# Side-chain changes in a minibinder against a DUF1488 protein

The starting design is a helical minibinder of 86 residues that rests its second and third helices against a DUF1488 domain-containing protein. All structures and outcomes here are computed predictions, and no binding has been measured.

Target sequence: MEIIELEPSVSADGRAVIFQLSTRGRDLECAVTREALEQHFWLQRDAGEERVLKTFADGRKRITAVAERKMLARPGEKVLLTIADFAARG

Starting binder: SRRERERESRRLDRILRRILRQARRLVEQIKNNSGGRREAAKRELDALRDEFQDAFFLLQEIGADEIVDKYNRQMRRINRRYERVT

Folding the sequences together gives this model.
Amino acid sequence: MEIIELEPSVSADGRAVIFQLSTRGRDLECAVTREALEQHFWLQRDAGEERVLKTFADGRKRITAVAERKMLARPGEKVLLTIADFAARG
Amino acid sequence: SRRERERESRRLDRILRRILRQARRLVEQIKNNSGGRREAAKRELDALRDEFQDAFFLLQEIGADEIVDKYNRQMRRINRRYERVT
Repeated sequence: MEIIELEPSVSADGRAVIFQLSTRGRDLECAVTREALEQHFWLQRDAGEERVLKTFADGRKRITAVAERKMLARPGEKVLLTIADFAARG
Repeated sequence: SRRERERESRRLDRILRRILRQARRLVEQIKNNSGGRREAAKRELDALRDEFQDAFFLLQEIGADEIVDKYNRQMRRINRRYERVT
């Protein structure tokens, strides 16, 4: 039995990383903006695709945690993670 | 418990401070070296970013938001210095 998993990829315009969120038996396509990666995951501004994907991979635990929270807070909406989604709040 | 969260916060704070000190040293090494030594320092800084990310995530999970903001700002400063020397 083969399992096919979609790997994260940089969007065609280079402005986001597209990834899958697997939760509660469902796969949901999500994105995180390059700007969020720059501000909260310390991606270099002129980084190429390989660096962008590595930065995403290094931050995957935090990114997926935030994506899951946003999905649960806004059911039925596309999950696009921006700078605001990673801001610290009490 | 509140006491456990405070202990964890202090441990993570010490870890994050150590990582930032090391990262600052590596940026200086990148600035002052070339060739293989420069590239090795870049790889080591990448590993520190990964460690920082793990500790930072745990600090966020226990709700230490003010300290989290401080460390994000400090790492952003280090990253901007890195950009200037690379």

The interface centres on Trp42, in a loop of the target. The binder surrounds it with Phe52, Gln53 and Phe56 from helix 2, and Asn72, Met75, Arg76 and Asn79 from helix 3. Binder Phe57 lies against the target helix bearing Lys61, Arg62 and Ala65. Farther out, binder Asp46 and Glu83 form salt bridges with target Arg51 and Arg45, respectively.

Each variant is built on and compared with the template, meaning the best design so far. Residues belong to the binder unless identified as the target's.

## Tyr82Glu

Tyr82, near the end of helix 3, lies against target Gln44. With glutamate here, the design is predicted to bind worse. The variant cannot be placed reliably on the target, but a plausible cost is losing the broad ring that supports the glutamine.

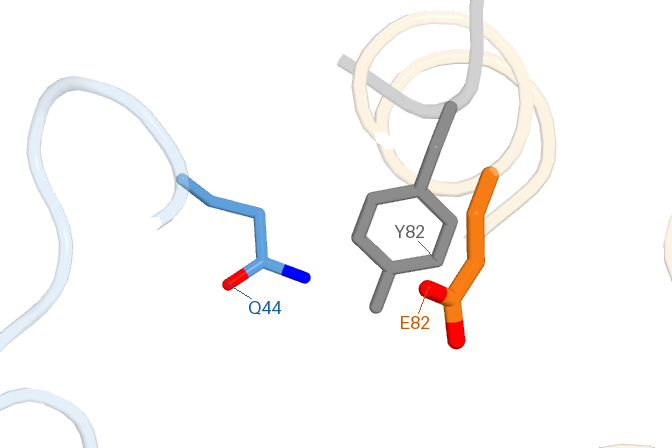
Tyr82Glu beside target Gln44, with the old side chain gray, the new one orange and the target blue. The close-ups each come from a single predicted structure, whose polar contacts are dashed; the text follows the consensus of the predictions, so the two can differ.

## Met75Tyr

Tyrosine replaces Met75, which touches target Trp42 from helix 3. The mutation is predicted to weaken binding and leaves the binder's position uncertain. A rigid ring may fit against the tryptophan less readily than flexible methionine.

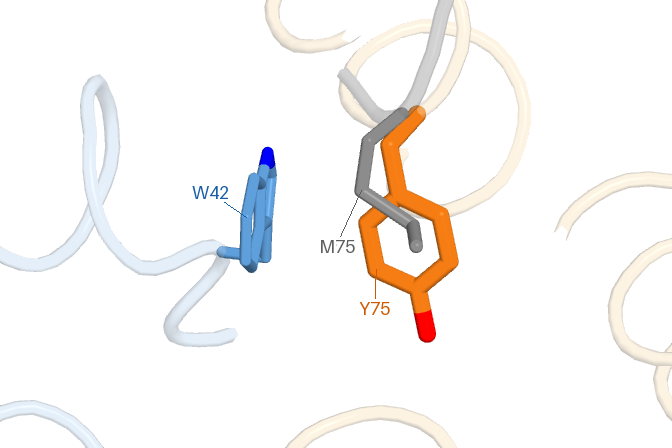
Met75Tyr with target Trp42.

## Met75Arg

The same methionine beside target Trp42 becomes arginine. This variant is also predicted to bind worse, without a dependable structure. Arginine is flexible but charged, so the two substitutions together suggest a need for a side chain both pliable and nonpolar.

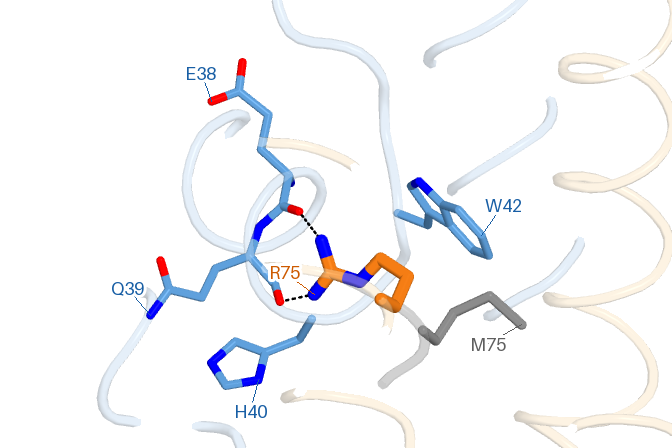
Met75Arg with target Glu38, Gln39, His40 and Trp42.

## Glu83Met

Glu83 on helix 3 touches target Gln44 and holds target Arg45 through a salt bridge and a hydrogen bond to its backbone. Methionine is predicted to destabilize the complex. Its contacts are uncertain, but it has no carboxylate to offer the arginine, which may contribute.

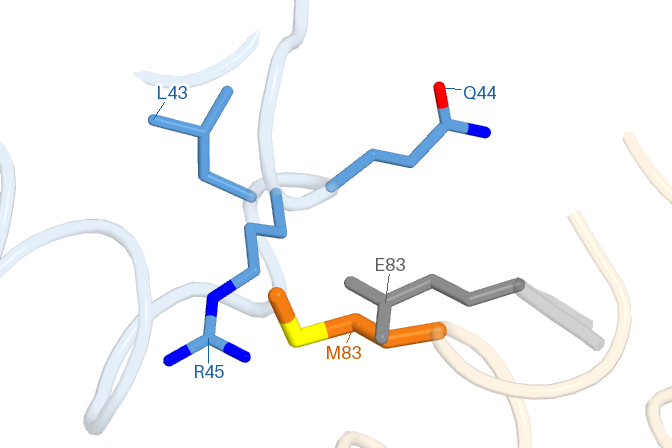
Glu83Met with target Leu43, Gln44 and Arg45.

## Glu61Tyr

Glu61 on helix 2 has no lasting contact with the target. Changing it to tyrosine is predicted to weaken binding greatly. No trustworthy arrangement of the complex emerges, and the contacts do not explain the loss.

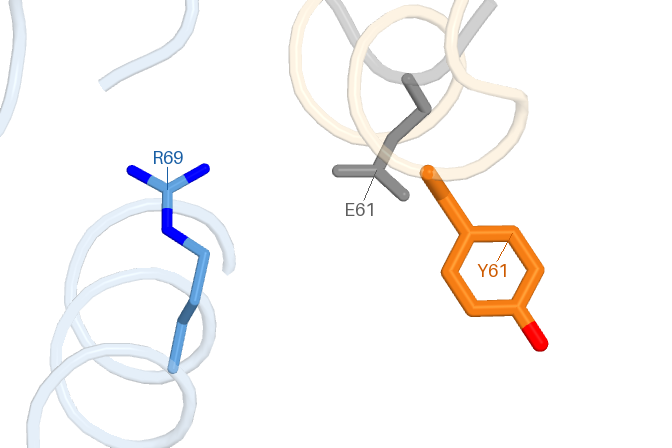
Glu61Tyr with target Arg69.

## Glu61Asn

Asparagine takes the place of the same unengaged glutamate. Predicted binding is about the same, so the template stays. Asn61 also finds no steady partner, which suggests that tyrosine's problem is its bulky ring more than the missing charge.

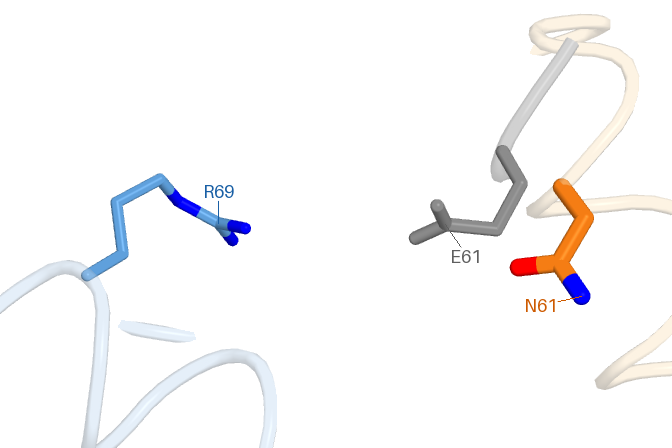
Glu61Asn with target Arg69.

## Gln53Tyr

Gln53 on helix 2 nestles against target Phe41 and Trp42. The tyrosine variant is predicted to bind far worse. Its placement is unresolved, though a large ring probably crowds this central part of the interface.

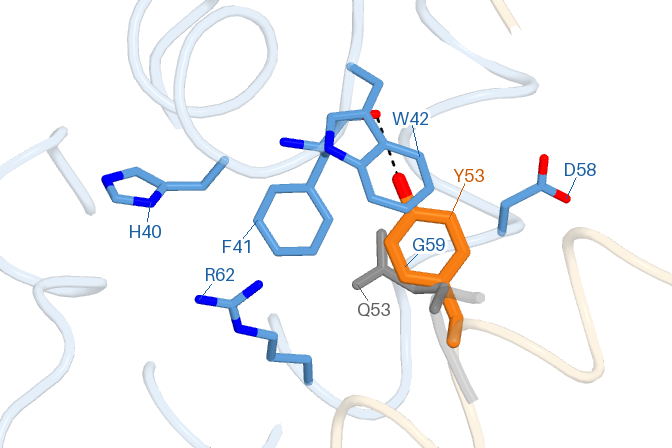
Gln53Tyr among target His40, Phe41, Trp42, Asp58 and Arg62.

## Glu83Leu

Leucine replaces Glu83, the partner of target Gln44 and Arg45. Binding is predicted to weaken, and the binder has no well-defined position. As with methionine, a nonpolar side chain seems ill suited to this polar stretch of the target loop.

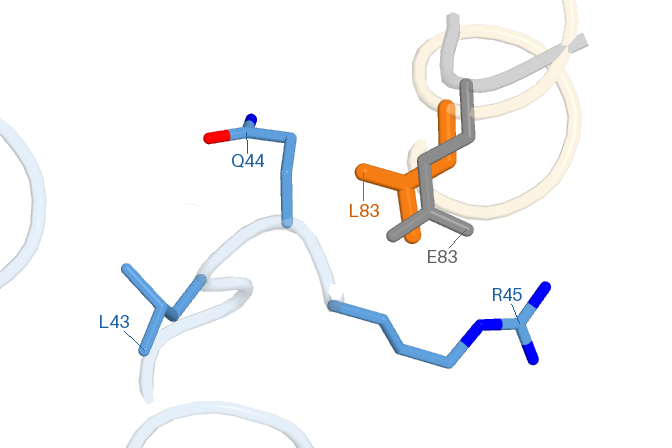
Glu83Leu laid onto the earlier design's pose, with target Leu43, Gln44 and Arg45.

## Phe56Leu

Phe56 on helix 2 presses against target Trp42 and Arg62. Leucine is predicted to strengthen binding greatly, and this variant becomes the template.

Leu56 keeps both partners while its neighbours gain contacts. Arg49 reaches target Trp42, Gln53 meets target Asp58, and Gln60 hydrogen-bonds to the backbone of target Arg62, although Glu83 loses its bond to the backbone of target Arg45. The smaller side chain, still hydrophobic, probably lets helix 2 settle more snugly.

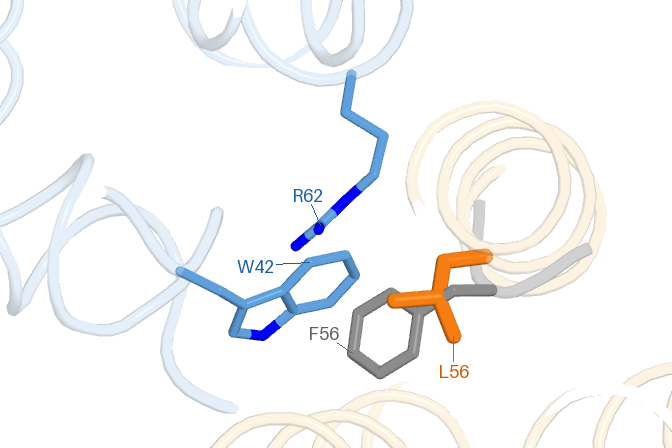
Phe56Leu with target Trp42 and Arg62.

## Arg49Gln

Arg49 on helix 2 now touches target Trp42 but lies near another positive charge, target Arg51. With neutral glutamine, the design is predicted to bind worse. Gln49 still touches the tryptophan and Asn79 gains a bond to its backbone, but Arg76 loses contact with target Trp42 and its bond to the backbone of target Gln39. These losses may outweigh any relief of repulsion.

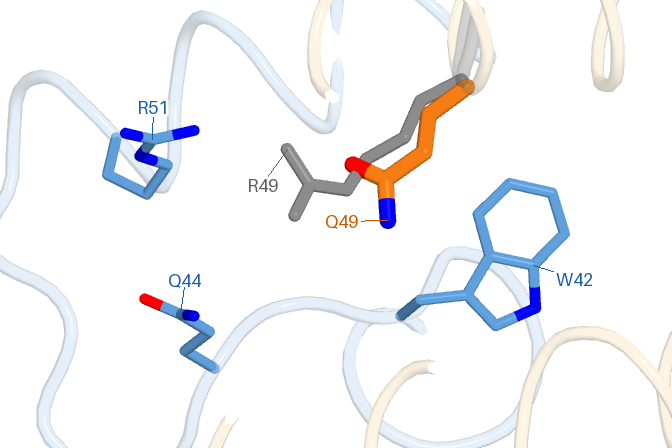
Arg49Gln with target Trp42, Gln44 and Arg51.

## Asp54Pro

Asp54, within helix 2, only grazes target Lys61. Proline is predicted to destabilize the complex severely. It makes no steady contact, and the binder shifts: Ile19, Leu20 and Ala23 meet target Trp42, while Gln53 lets go of that tryptophan and of its bond to target Arg62. Proline lacks the backbone hydrogen that helices rely on and likely distorts this one.

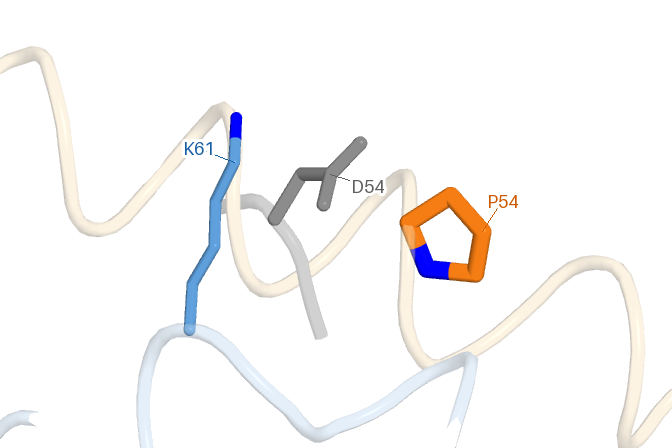
Asp54Pro with target Lys61.

## Glu83Leu on the current template

Leucine again replaces Glu83, which in this template simply rests on target Gln44. The variant is predicted to bind far worse. Leu83 keeps that contact and Glu66 reaches target Ala88, but Asp46 loses its salt bridge to target Arg51, and Asp50 and Gln53 leave target Asp58. A change at this edge apparently affects how helix 2 sits.

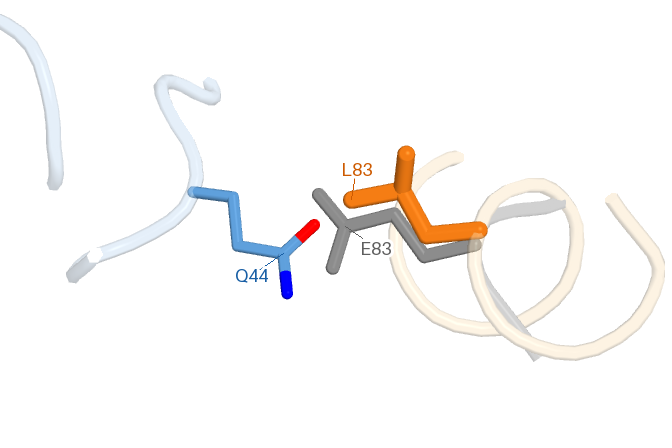
Glu83Leu with target Gln44, the old binder laid onto the new pose.

## Asp50Glu

Asp50 on helix 2 lies against target Asp58, although both are negative. Lengthening it to glutamate is predicted to stabilize the complex, and the mutation joins Phe56Leu in the template. The contacts are unchanged and so do not explain the gain. A longer chain may give the charged tip more freedom.

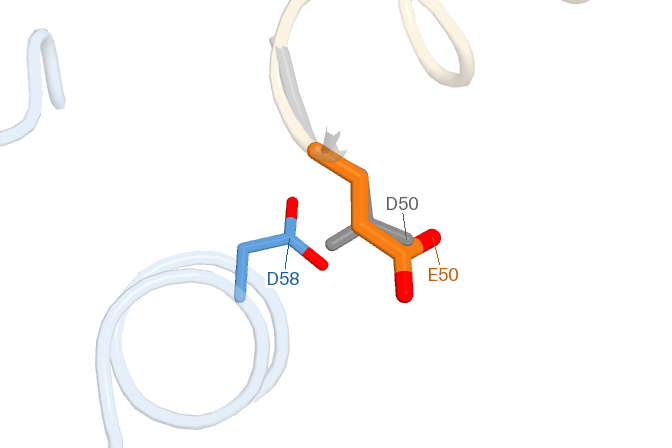
Asp50Glu with target Asp58.

## Phe52Ile

Isoleucine replaces Phe52, a helix 2 neighbour of target Trp42. The variant is predicted to bind better and is carried forward. Ile52 still touches the tryptophan, and Asn79 gains hydrogen bonds to its backbone and to target Gln44. Asn72 gives up packing against target His40, while Arg76 loses its contact with target Trp42 and its bond to the backbone of target Gln39. Removing the ring may let the target loop sit more favorably.

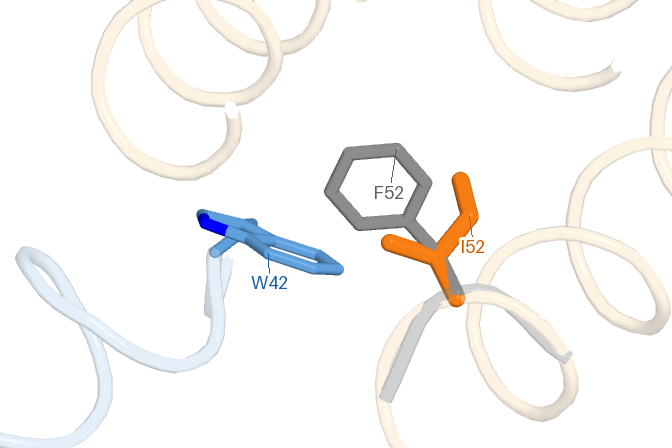
Phe52Ile with target Trp42.

## Glu50Lys

Lysine reverses the charge of Glu50, which leans on target Asp58. Predicted binding hardly changes, and glutamate is retained. Lys50 touches the same aspartate but approaches positive target Lys61. Meanwhile Asp46 gains a salt bridge with target Lys54 and nears negative target Asp58. Attractions and repulsions may roughly cancel on this mixed surface.

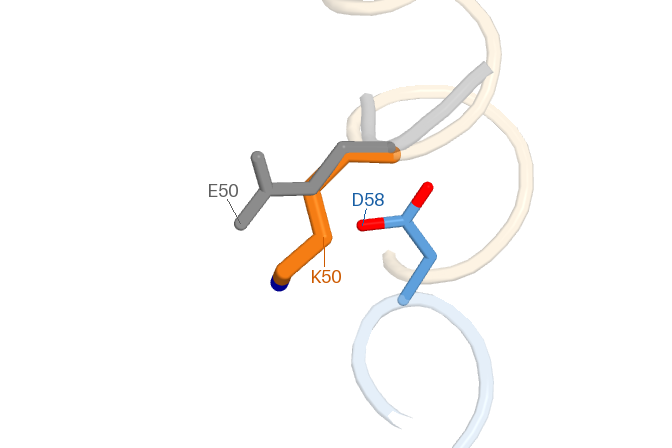
Glu50Lys with target Asp58.

## Ile52Met

Ile52, against target Trp42, becomes methionine. The design is predicted to bind about equally well, so isoleucine stays. Met52 preserves the contact, though Asn79 loses its bonds to target Trp42 and Gln44, and Tyr82 parts from that glutamine. Either medium-sized hydrophobic side chain seems adequate.

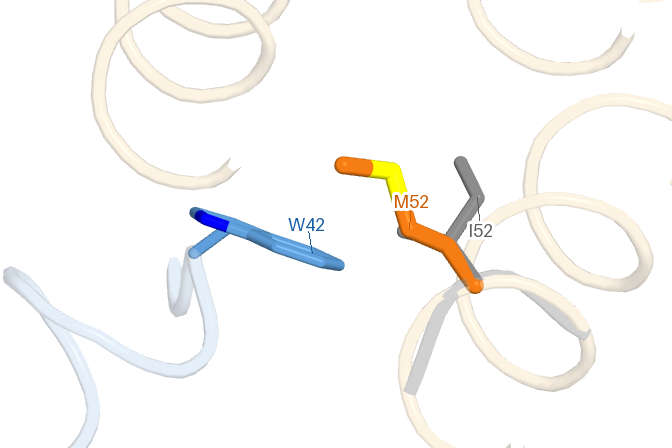
Ile52Met with target Trp42.

## Asn72Thr

Asn72 on helix 3 hydrogen-bonds to target His40, Trp42 and the backbone of target Gln39. Threonine is predicted to weaken binding sharply. Thr72 touches the histidine and bonds only to the tryptophan, through its own backbone. Arg76 picks up the bond to target Gln39, but Gln53 and Asn79 lose bonds to the target backbone, and Glu50 leaves target Asp58. A short hydroxyl side chain probably cannot span the amide's partners.

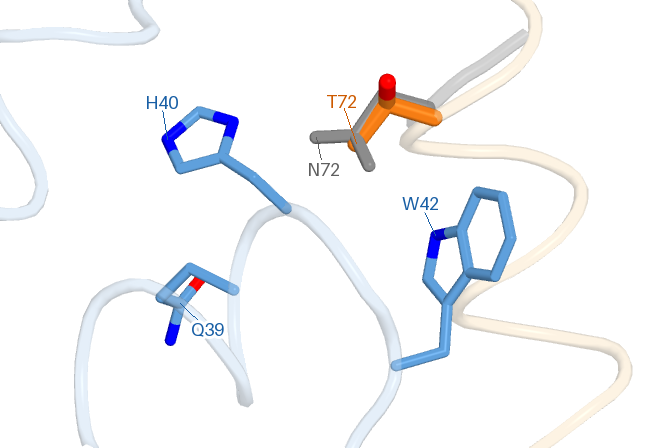
Asn72Thr with target Gln39, His40 and Trp42.

## Leu56Tyr

Tyrosine replaces Leu56 where it meets target Trp42 and Arg62. The mutation is predicted to destabilize the complex greatly. Tyr56 has the same partners, so contacts alone give no explanation. Since phenylalanine also trails leucine, an aromatic ring may be too bulky here.

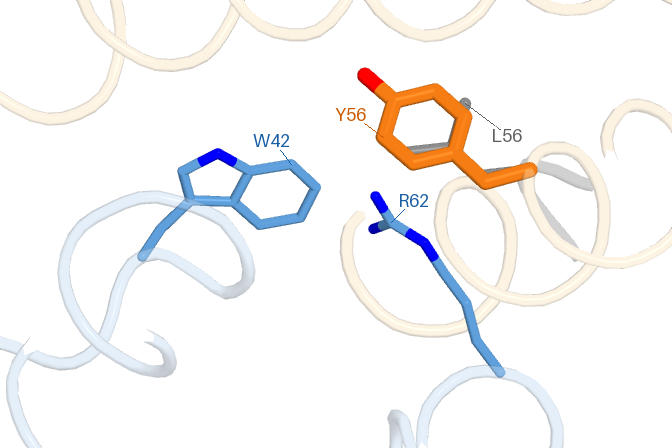
Leu56Tyr with target Trp42 and Arg62.

## Asn72Ser

Serine replaces Asn72, the hydrogen-bond partner of target Gln39, His40 and Trp42. This variant is predicted to bind far worse. Ser72 holds only the tryptophan, through its own backbone. Arg76 again bonds to the backbone of target Gln39, while Asn79 loses its bonds to target Trp42 and Gln44. Serine is unbranched, which points to the missing amide as the weakness it shares with threonine.

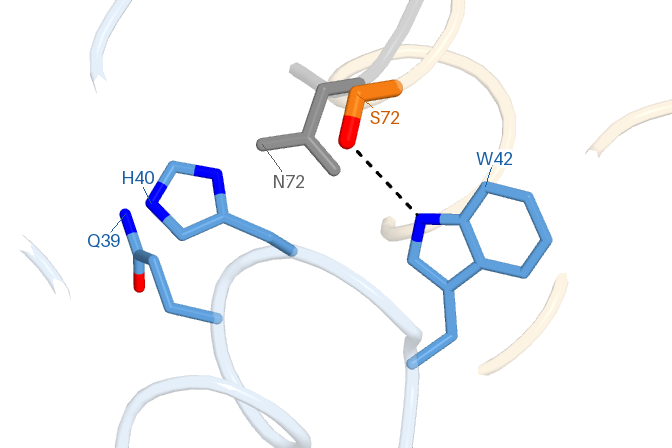
Asn72Ser with target Gln39, His40 and Trp42.

## What this target wants from a binder

The best design overall is Asp50Glu/Phe52Ile/Phe56Leu, which is predicted to bind far better than the start.

Its sequence: SRRERERESRRLDRILRRILRQARRLVEQIKNNSGGRREAAKRELDALREEIQDALFLLQEIGADEIVDKYNRQMRRINRRYERVT

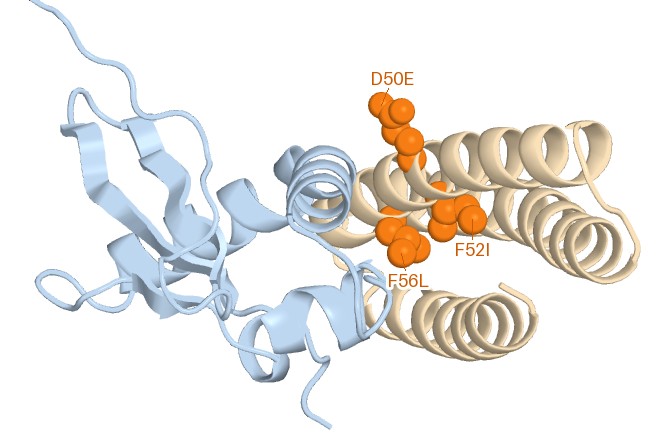
The final complex, with the target pale blue, the binder pale orange and the Asp50Glu/Phe52Ile/Phe56Leu side chains as orange spheres.

The predictions favor medium-sized, nonaromatic hydrophobic side chains around target Trp42: leucine at binder position 56, isoleucine or methionine at 52, and methionine at 75. Amides complete the centre, with Asn72 bonding to target Gln39, His40 and Trp42, and Gln53 linking target His40 and Arg62.

Toward the edges, they favor keeping Tyr82 and Glu83 beside target Gln44 and Arg45, and Arg49 despite its positive neighbour. At position 50, facing target Asp58, length appears to matter more than the sign of the charge.

The changes they disfavor are aromatic rings at 52, 53, 56, 61 and 75, arginine at 75, short hydroxyl side chains at 72, nonpolar residues at 83, and proline at 54 within helix 2.